# Mutations at the interface of an antibody Fv with a HicB family antitoxin

The starting design is an antibody Fv modelled against a bacterial HicB family antitoxin from a type II toxin-antitoxin system. Residues are numbered sequentially along each chain, without an antibody numbering scheme.

Target: MRESDRYVKVVSWSEEDGCYVGMAPGLFSGGCHGDDQQAVFDELVQIVEEWIAHFNSRGEPLPPPTSGRIEQLLHLPAAE

Starting design: VH: DVQLQESGPSLVKPSQTLSLTCSVTGDSITKLQWSWIRKFPGNRLEYMGYVGYKGNTYYNPSLKSRISITRDTSKNQYYLDLNSVTTEDTATYYCANMQLFYWGQGTLVTVSA VL: DIVLTQSPATLSVTPGNSVSLSCRASQSVLHVLHWYQQKSHESPRLLIKFASIRSSGIPSRFSGSGSGTDFTLSINSVETEDFGMYFCQQGLQLPLTFGGGTKLEIK

The predicted pose of the binder on its target:
């Protein structure tokens, strides 16, 4: 299990942009986009890994893990 | 250890294109996202857009077809072009990486006849 | 766009006293809210990232709290070097947006 696995990565189709968009909610906005869904996801994984490496090299703490918090990341209504 | 430096003209006439260069040292612009941000008189900050991994771009819809952000990976530089400027485009322009929180020093661009 | 509203617009304080600055978002930004200090003719200086994580080299008198829509930057025992503008910035949604700022000035 890699440290980047602790952070949710989402790829979805954007009607506005006419392409797939990769995002890491809770870390930073933006990410990557393209016409191949799998390629966009692979690129997004690499972006998050490089981002983590920069924080680690500066000795700075990472933000809290986002895995397991999909409801909060999607701004869904609270469960009953 | 990462440094960003803006360069370009400080005065641009209305209707012309504002063109700036960001020179990056200590990291490669082929990775992550490299942005332009501007600060208007009166301290309002506006995010303009980025160029990122494999040259993908994002532009703030407020700037729509007027903005272009490009890069030259062999020089480790990225660029801002803002077309059809008016006096309302007078601002201090920053290059930045908003994922790692790197900022350039800023360069004031005045749009005046 | 996510609107960030900072208050107060100006905060007058005697050095040695403590202050709190507010940033409110028009919709939840989770914990992706960053605080900057900016002095005249300088670039923004990151103080706090992700609501509560102090950036490297920032004095411990600076702290941040909050999540969702309500965020606070606290400065304990303000020093003369702390006067200037303070901005919040949300990093959750493009376009990234900034608050209008709070000017911290000597009383």

The heavy chain lies along the target helix that runs through Glu43, Glu50, Trp51, Phe55 and Arg58, and also reaches the strand at target His33. The light chain covers the target loops around Gly26 to Gly30 and Glu60 to Pro63. Both chains meet target Trp51, through heavy-chain Leu32 and Gln99 and light-chain Phe50.

All structures and outcomes here come from prediction rather than measurement. Each variant is built on, and compared with, the best design so far, called the baseline.

## 1. Heavy-chain Y102G

Heavy-chain Tyr102, in CDR-H3, hydrogen-bonds to target Arg58. With Y102G in place, the binder is predicted to underperform the baseline. No reliable pose emerges, so the new contacts are unknown. Glycine cannot make the side-chain bond and may also loosen the loop.

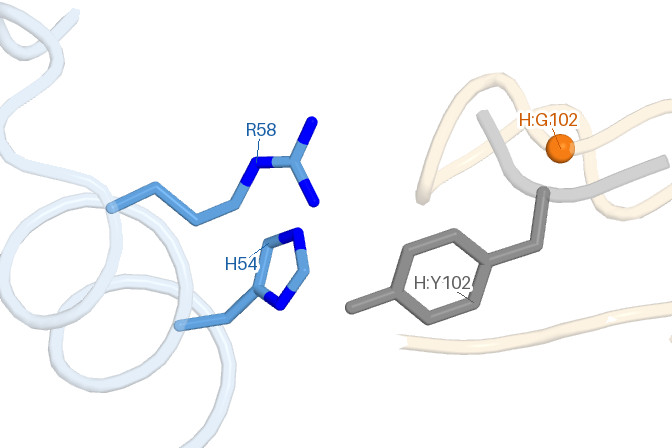
Heavy-chain Y102G near target His54 and Arg58, with the old side chain in gray, the new one in orange and target residues in blue. Each close-up shows one of several predicted models, with close polar atoms joined by dashes; some don't hold up in repeat predictions, and the text doesn't count them.

## 2. Heavy-chain Q99M

Heavy-chain Gln99, in CDR-H3, packs against target Phe28, and its backbone hydrogen-bonds to target Trp51. In the computational screen, Q99M is predicted to strengthen binding, and it enters the baseline. Methionine keeps both contacts and adds packing against Trp51; its nonpolar chain probably suits these aromatic rings better than an amide does. Elsewhere, heavy-chain Tyr53 trades target Gln46 for Ile47, and heavy-chain Tyr50 reaches target Gly30.

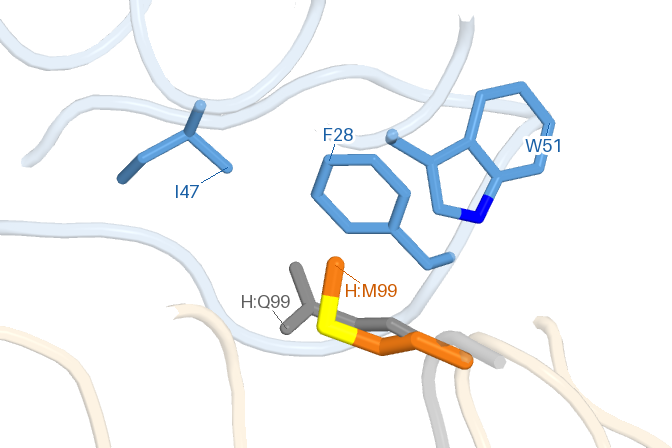
Heavy-chain Q99M with target Phe28, Ile47 and Trp51.

## 3. Light-chain I53T

Light-chain Ile53, in CDR-L2, rests on target Pro61. Carrying I53T, the modelled complex appears less stable than the baseline. Threonine finds no lasting contact and the pose shifts, suggesting that the proline ring needs the larger, nonpolar partner.

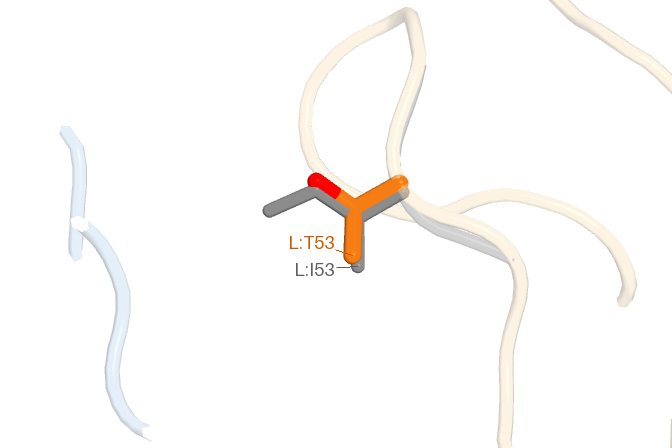
Light-chain I53T, with the previous binder superposed on the new pose and no target residue near enough to draw.

## 4. Heavy-chain D27N/M99I

Heavy-chain Asp27, in CDR-H1, hydrogen-bonds to target His54, while heavy-chain Met99 contacts target Phe28 and Trp51. Carrying D27N/M99I, the binder is expected to attach much less firmly. Asn27 makes no steady contact, and Ile99 packs against target Phe28 and Ile47 but loses Trp51. The pose shifts, and heavy-chain Leu100 leaves target Phe55. Branching at position 99 may fit poorly, although either mutation could be responsible.

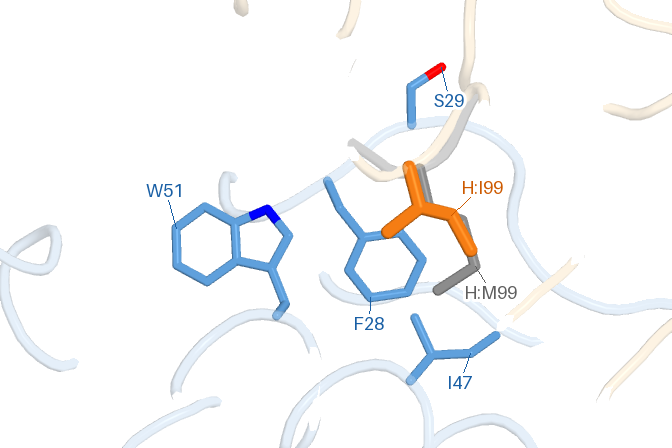
Heavy-chain M99I with target Phe28, Ser29, Ile47 and Trp51, the previous binder superposed on the new pose.

## 5. Heavy-chain D27G/light-chain F50R

Heavy-chain Asp27 bonds to target His54, and light-chain Phe50, in CDR-L2, sits against target Leu27, Trp51 and Pro63. With D27G/F50R in place, the binder is predicted to fall short of the baseline. Gly27 holds no contact. In a shifted pose, Arg50 hydrogen-bonds to the backbone of target Gly26 and Leu27 and retains Pro63, but not Trp51. These polar bonds may be poor compensation for aromatic packing, but the two mutations are not separated.

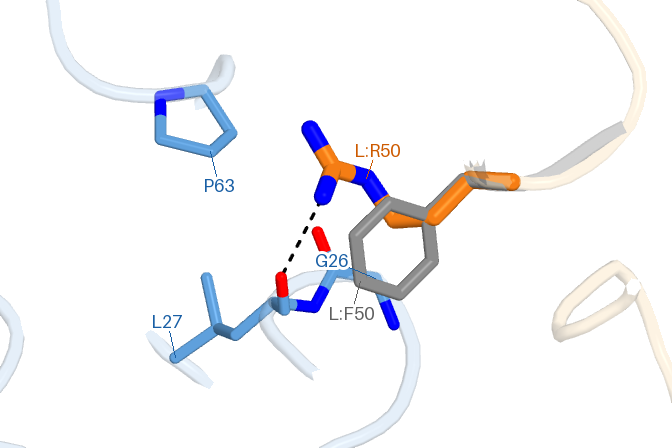
Light-chain F50R with target Gly26, Leu27 and Pro63, the previous binder superposed on the new pose.

## 6. Heavy-chain Y102G

Heavy-chain Tyr102, which bonds to target Arg58, is replaced again, now alongside Met99. Y102G is predicted to weaken binding. Glycine makes no steady contact and no other contact changes, which points to the loss of the tyrosine itself.

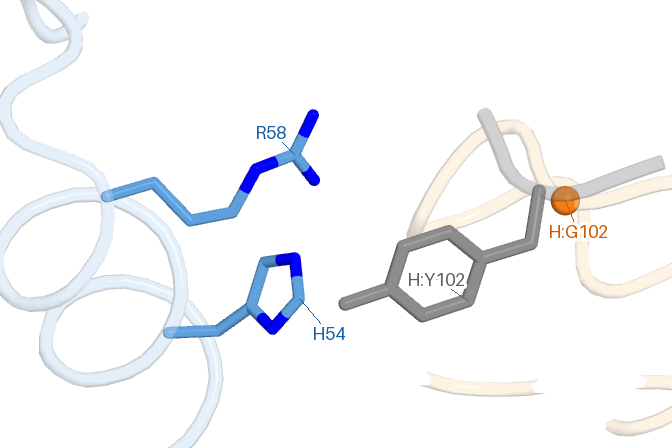
Heavy-chain Y102G with target His54 and Arg58.

## 7. Heavy-chain Y50D/light-chain G91R

Heavy-chain Tyr50, in CDR-H2, packs against target Gly30, and light-chain Gly91, in CDR-L3, bonds through its backbone to target Ser29. Carrying Y50D/G91R, the predicted complex appears less stable than the baseline. Asp50 loses its hold on the target, whereas Arg91 keeps the backbone bonds, adds a bond to Ser29 and packs against target Phe28. The lost ring or the cost of burying new charges could outweigh these gains.

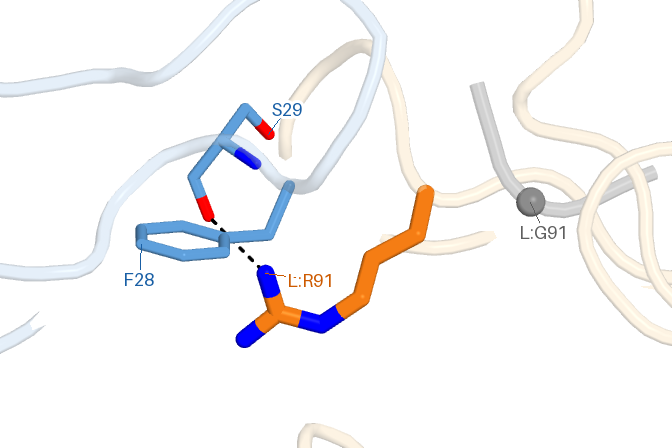
Light-chain G91R with target Phe28 and Ser29.

## 8. Heavy-chain M99T

Heavy-chain Met99 packs against target Phe28 and Trp51, with a backbone bond to the latter. Carrying M99T, the binder is expected to attach less firmly. Threonine preserves all these contacts, so they do not explain the result. A short, branched, polar side chain may fill the space less completely.

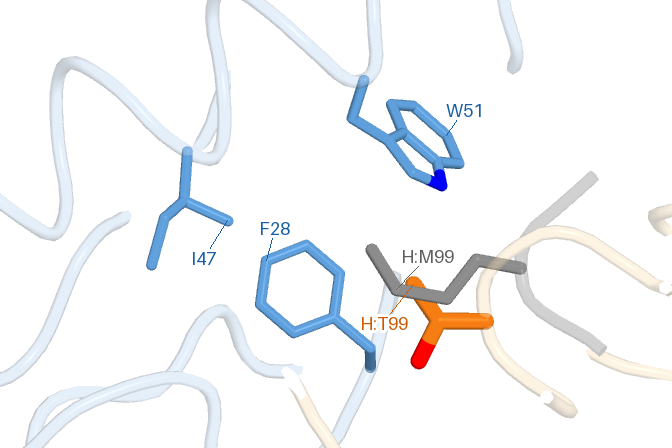
Heavy-chain M99T with target Phe28, Ile47 and Trp51.

## 9. Light-chain F50L

Light-chain Phe50 contacts target Leu27, Trp51 and Pro63. With F50L in place, the binder is predicted to underperform the baseline by a wide margin. Leucine touches target Gly26, Leu27 and Pro63 but, like arginine, misses Trp51. The pose shifts and several CDR-H2 contacts are lost. Hydrophobicity alone seems insufficient here; the ring probably provides the shape needed to meet the tryptophan.

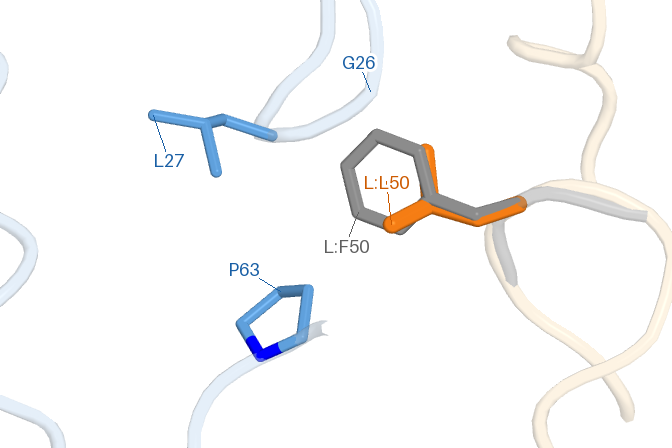
Light-chain F50L with target Gly26, Leu27 and Pro63, the previous binder superposed on the new pose.

## 10. Heavy-chain K54M

Heavy-chain Lys54, in CDR-H2, packs against target Glu43 and forms a salt bridge with it. In the screen, K54M is predicted to weaken binding. Methionine only grazes Glu43, and heavy-chain Tyr102 loses its bond to target Arg58. Since methionine is similar in length to lysine, the missing charge is the likely cause.

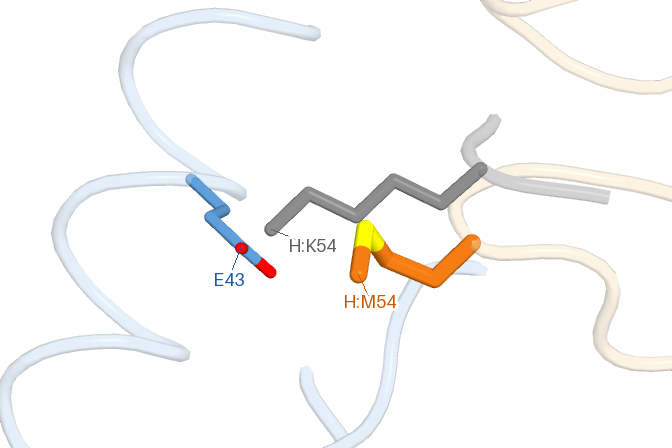
Heavy-chain K54M with target Glu43.

## 11. Heavy-chain F101I

Heavy-chain Phe101, in CDR-H3, makes only marginal contact with target Phe55. Carrying F101I, the modelled complex appears far less stable than the baseline. No pose is predicted with confidence. So light a contact hardly explains the loss; the ring may instead support CDR-H3 or the pairing of the two chains.

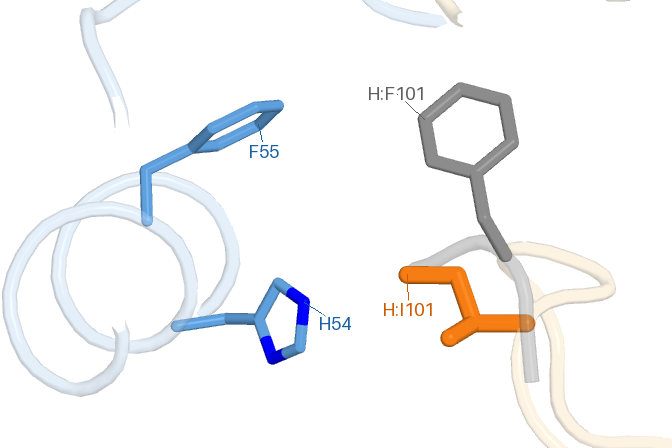
Heavy-chain F101I with target His54 and Phe55.

## 12. Light-chain K49D/L92P

Light-chain Lys49, a framework residue, forms a salt bridge with target Glu60. Light-chain Leu92, in CDR-L3, packs against target Leu76 and bonds through its backbone to target Ser29. Carrying K49D/L92P, the binder is expected to attach much less firmly. The pose shifts, Asp49 has no stable partner, and Pro92 merely brushes target Met23. Aspartate may repel Glu60 and proline may distort the loop, but their shares are unresolved.

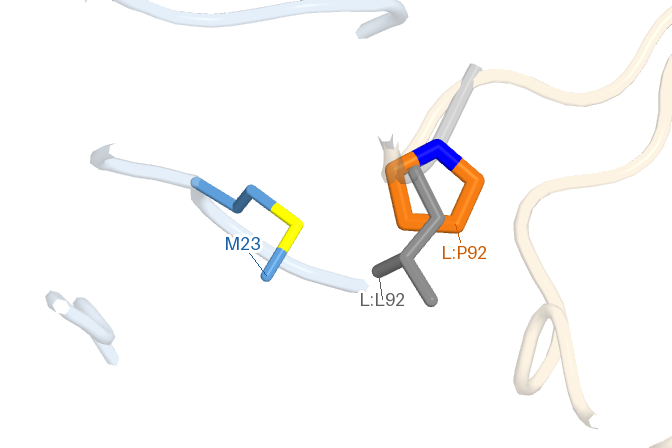
Light-chain L92P with target Met23, the previous binder superposed on the new pose.

## 13. Heavy-chain K31R/Q33K

In CDR-H1, heavy-chain Lys31 packs against target Glu50, and heavy-chain Gln33 lightly touches target Ser29, Gly30 and Gly31. With K31R/Q33K in place, the binder is predicted to underperform the baseline. Arg31 forms a salt bridge with Glu50, and Lys33 bonds to the Ser29 backbone and packs against Gly30. More distant contacts with target Arg58 and Pro77 disappear. The local gains leave the outcome unexplained, though Lys33 may be burying an unpaired charge.

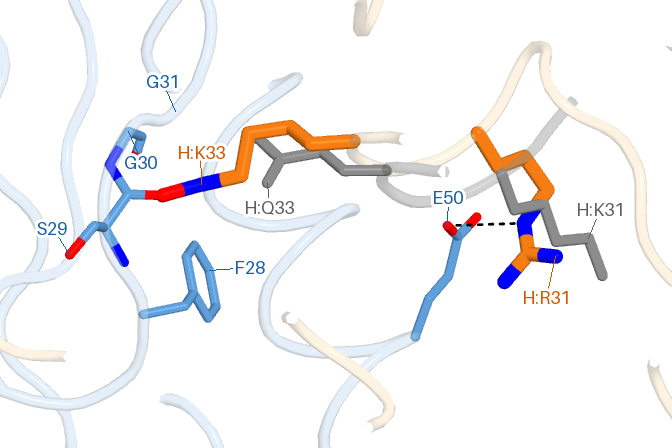
Heavy-chain K31R/Q33K with target Phe28, Ser29, Gly30, Gly31 and Glu50.

## 14. Heavy-chain N56Y

Heavy-chain Asn56, in CDR-H2, lies against target His33. In the screen, N56Y is predicted to strengthen binding, and it joins Q99M in the baseline. Tyrosine keeps the same partner, plausibly offering the histidine ring a broader surface. Heavy-chain Lys64 gains a salt bridge with target Glu16 and heavy-chain Gln33 bonds to the target Gly31 backbone, while some CDR-L3 bonds to target Ser29 lapse.

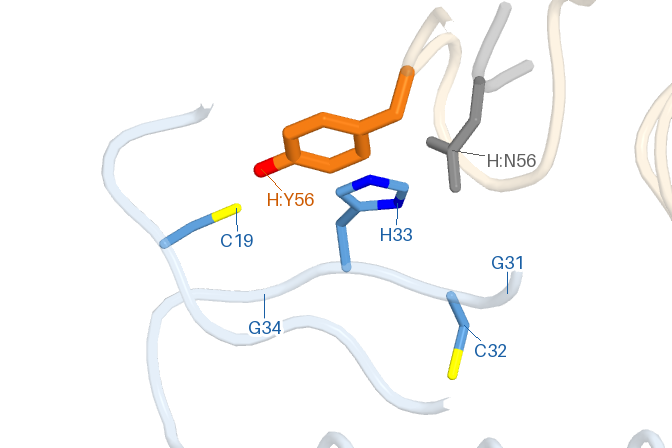
Heavy-chain N56Y with target Cys19, Gly31, Cys32, His33 and Gly34.

## 15. Light-chain H31M

Light-chain His31, in CDR-L1, hydrogen-bonds to the backbone of target Gly26. Carrying H31M, the modelled complex appears about as stable as the baseline, and the mutation is not retained. Methionine makes no persistent contact, but light-chain Gly91 regains a bond to target Ser29. The histidine bond may contribute little, or the exchange may balance out.

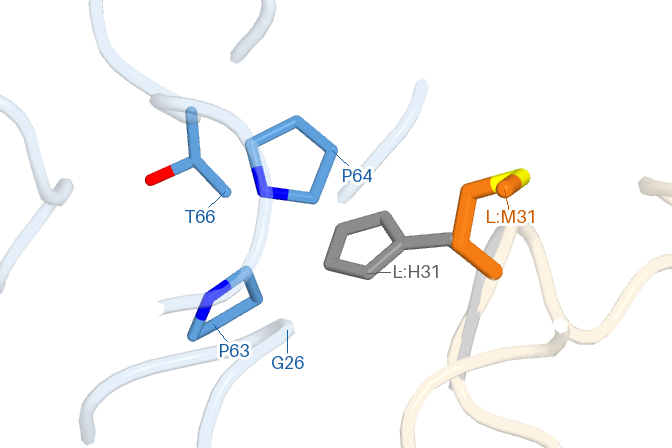
Light-chain H31M with target Gly26, Pro63, Pro64 and Thr66.

## 16. Heavy-chain L32F/Y53R

Heavy-chain Leu32, in CDR-H1, now only skims target Ile47, and heavy-chain Tyr53, in CDR-H2, packs against target Glu43. Carrying L32F/Y53R, the binder is expected to attach more firmly, and both mutations enter the baseline. Phe32 packs against target Glu50 and Trp51. Arg53 lies along target Glu43 and Ile47 and forms salt bridges with Glu43 and Glu50. Added aromatic packing and complementary charge both plausibly suit this helix face, and neither is tested alone.

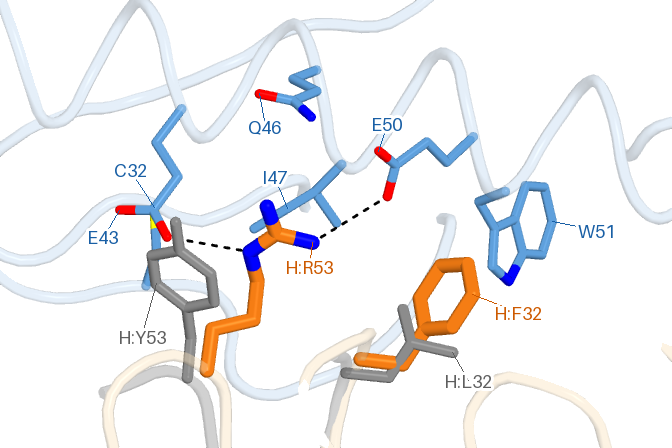
Heavy-chain L32F/Y53R with target Cys32, Glu43, Gln46, Ile47, Glu50 and Trp51.

## 17. Heavy-chain K31R

Heavy-chain Lys31 is now in slight contact with target Glu50. With K31R in place, the binder is predicted to roughly match the baseline, which keeps lysine. Arginine again forms a salt bridge with Glu50, perhaps adding little because heavy-chain Arg53 already pairs with it. This hints that Q33K caused the loss in variant 13, although that baseline differed.

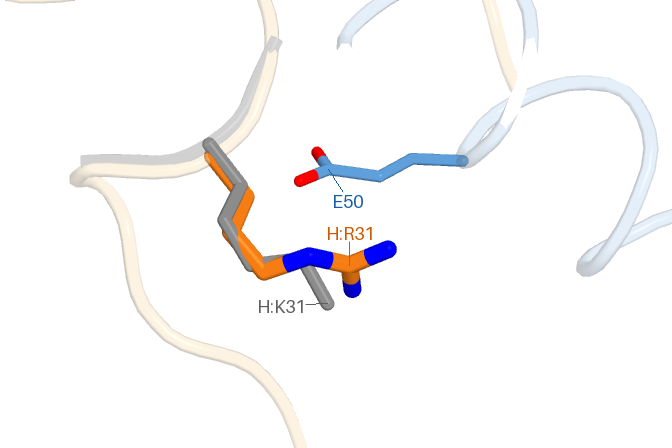
Heavy-chain K31R with target Glu50.

## 18. Heavy-chain K54Y/light-chain L92V

Heavy-chain Lys54 forms a salt bridge with target Glu43, and light-chain Leu92 packs against target Leu76. K54Y/L92V is predicted to weaken binding. Tyr54 touches Glu43 without pairing its charge, while Val92 keeps Leu76 and adds a backbone bond to target Ser29. The lost salt bridge is a likely cause, consistent with K54M, but L92V may contribute.

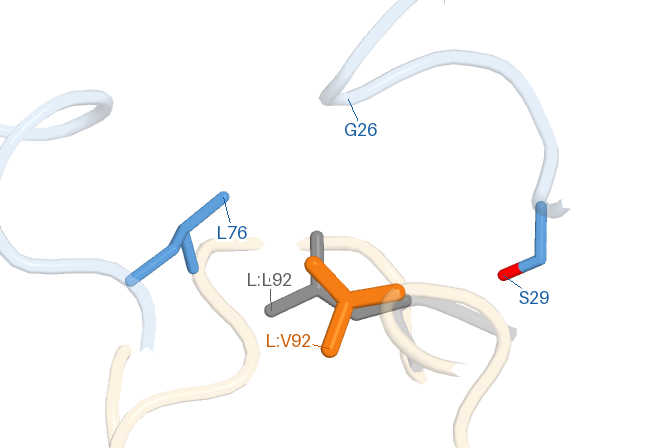
Light-chain L92V with target Gly26, Ser29 and Leu76.

## The final design and what the target favors

The best design is variant 16, which carries heavy-chain L32F/Y53R/N56Y/Q99M. Its interface is modelled with confidence, and it is predicted to bind far better than the starting design.

Final design: VH: DVQLQESGPSLVKPSQTLSLTCSVTGDSITKFQWSWIRKFPGNRLEYMGYVGRKGYTYYNPSLKSRISITRDTSKNQYYLDLNSVTTEDTATYYCANMMLFYWGQGTLVTVSA VL: DIVLTQSPATLSVTPGNSVSLSCRASQSVLHVLHWYQQKSHESPRLLIKFASIRSSGIPSRFSGSGSGTDFTLSINSVETEDFGMYFCQQGLQLPLTFGGGTKLEIK

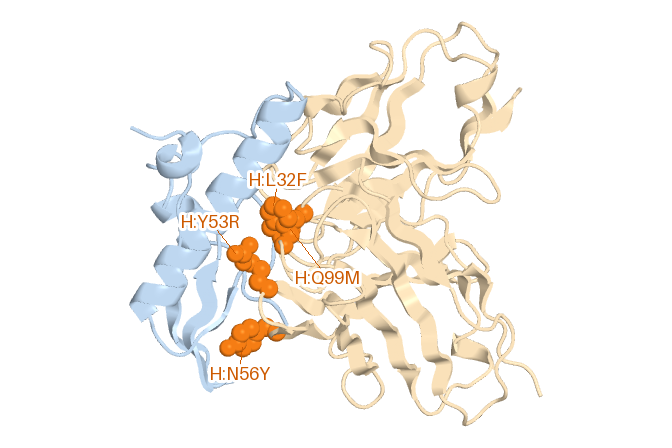
The final complex, with the target in pale blue, the binder in pale orange and the side chains that differ from the start as orange spheres.

The predictions favor nonpolar packing around target Phe28 and Trp51: long, unbranched methionine at heavy-chain 99 and phenylalanine at light-chain 50, joined by heavy-chain Phe32. Around this core, they favor tyrosine at heavy-chain 56 against target His33 and isoleucine at light-chain 53 against target Pro61. Heavy-chain Phe101 and Tyr102 are best kept, although Tyr102 has no steady target contact in the final model.

The acidic target residues appear to favor positive partners: heavy-chain Arg53 and Lys54 for Glu43, Arg53 also for Glu50, and light-chain Lys49 for Glu60. The evidence is clearest for Lys54, since Arg53 and Lys49, like Phe32, are tested only in paired mutations.

The predictions argue against branched residues at heavy-chain 99, removing the rings at light-chain 50 or heavy-chain 101 and 102, and neutralizing heavy-chain 54. Extra polar contacts alone are not enough: a further salt bridge to target Glu50 brings no predicted gain, and variants that add lysine or arginine against the target loop from Gly26 to Gly31 all fare worse, though each also carries a second mutation.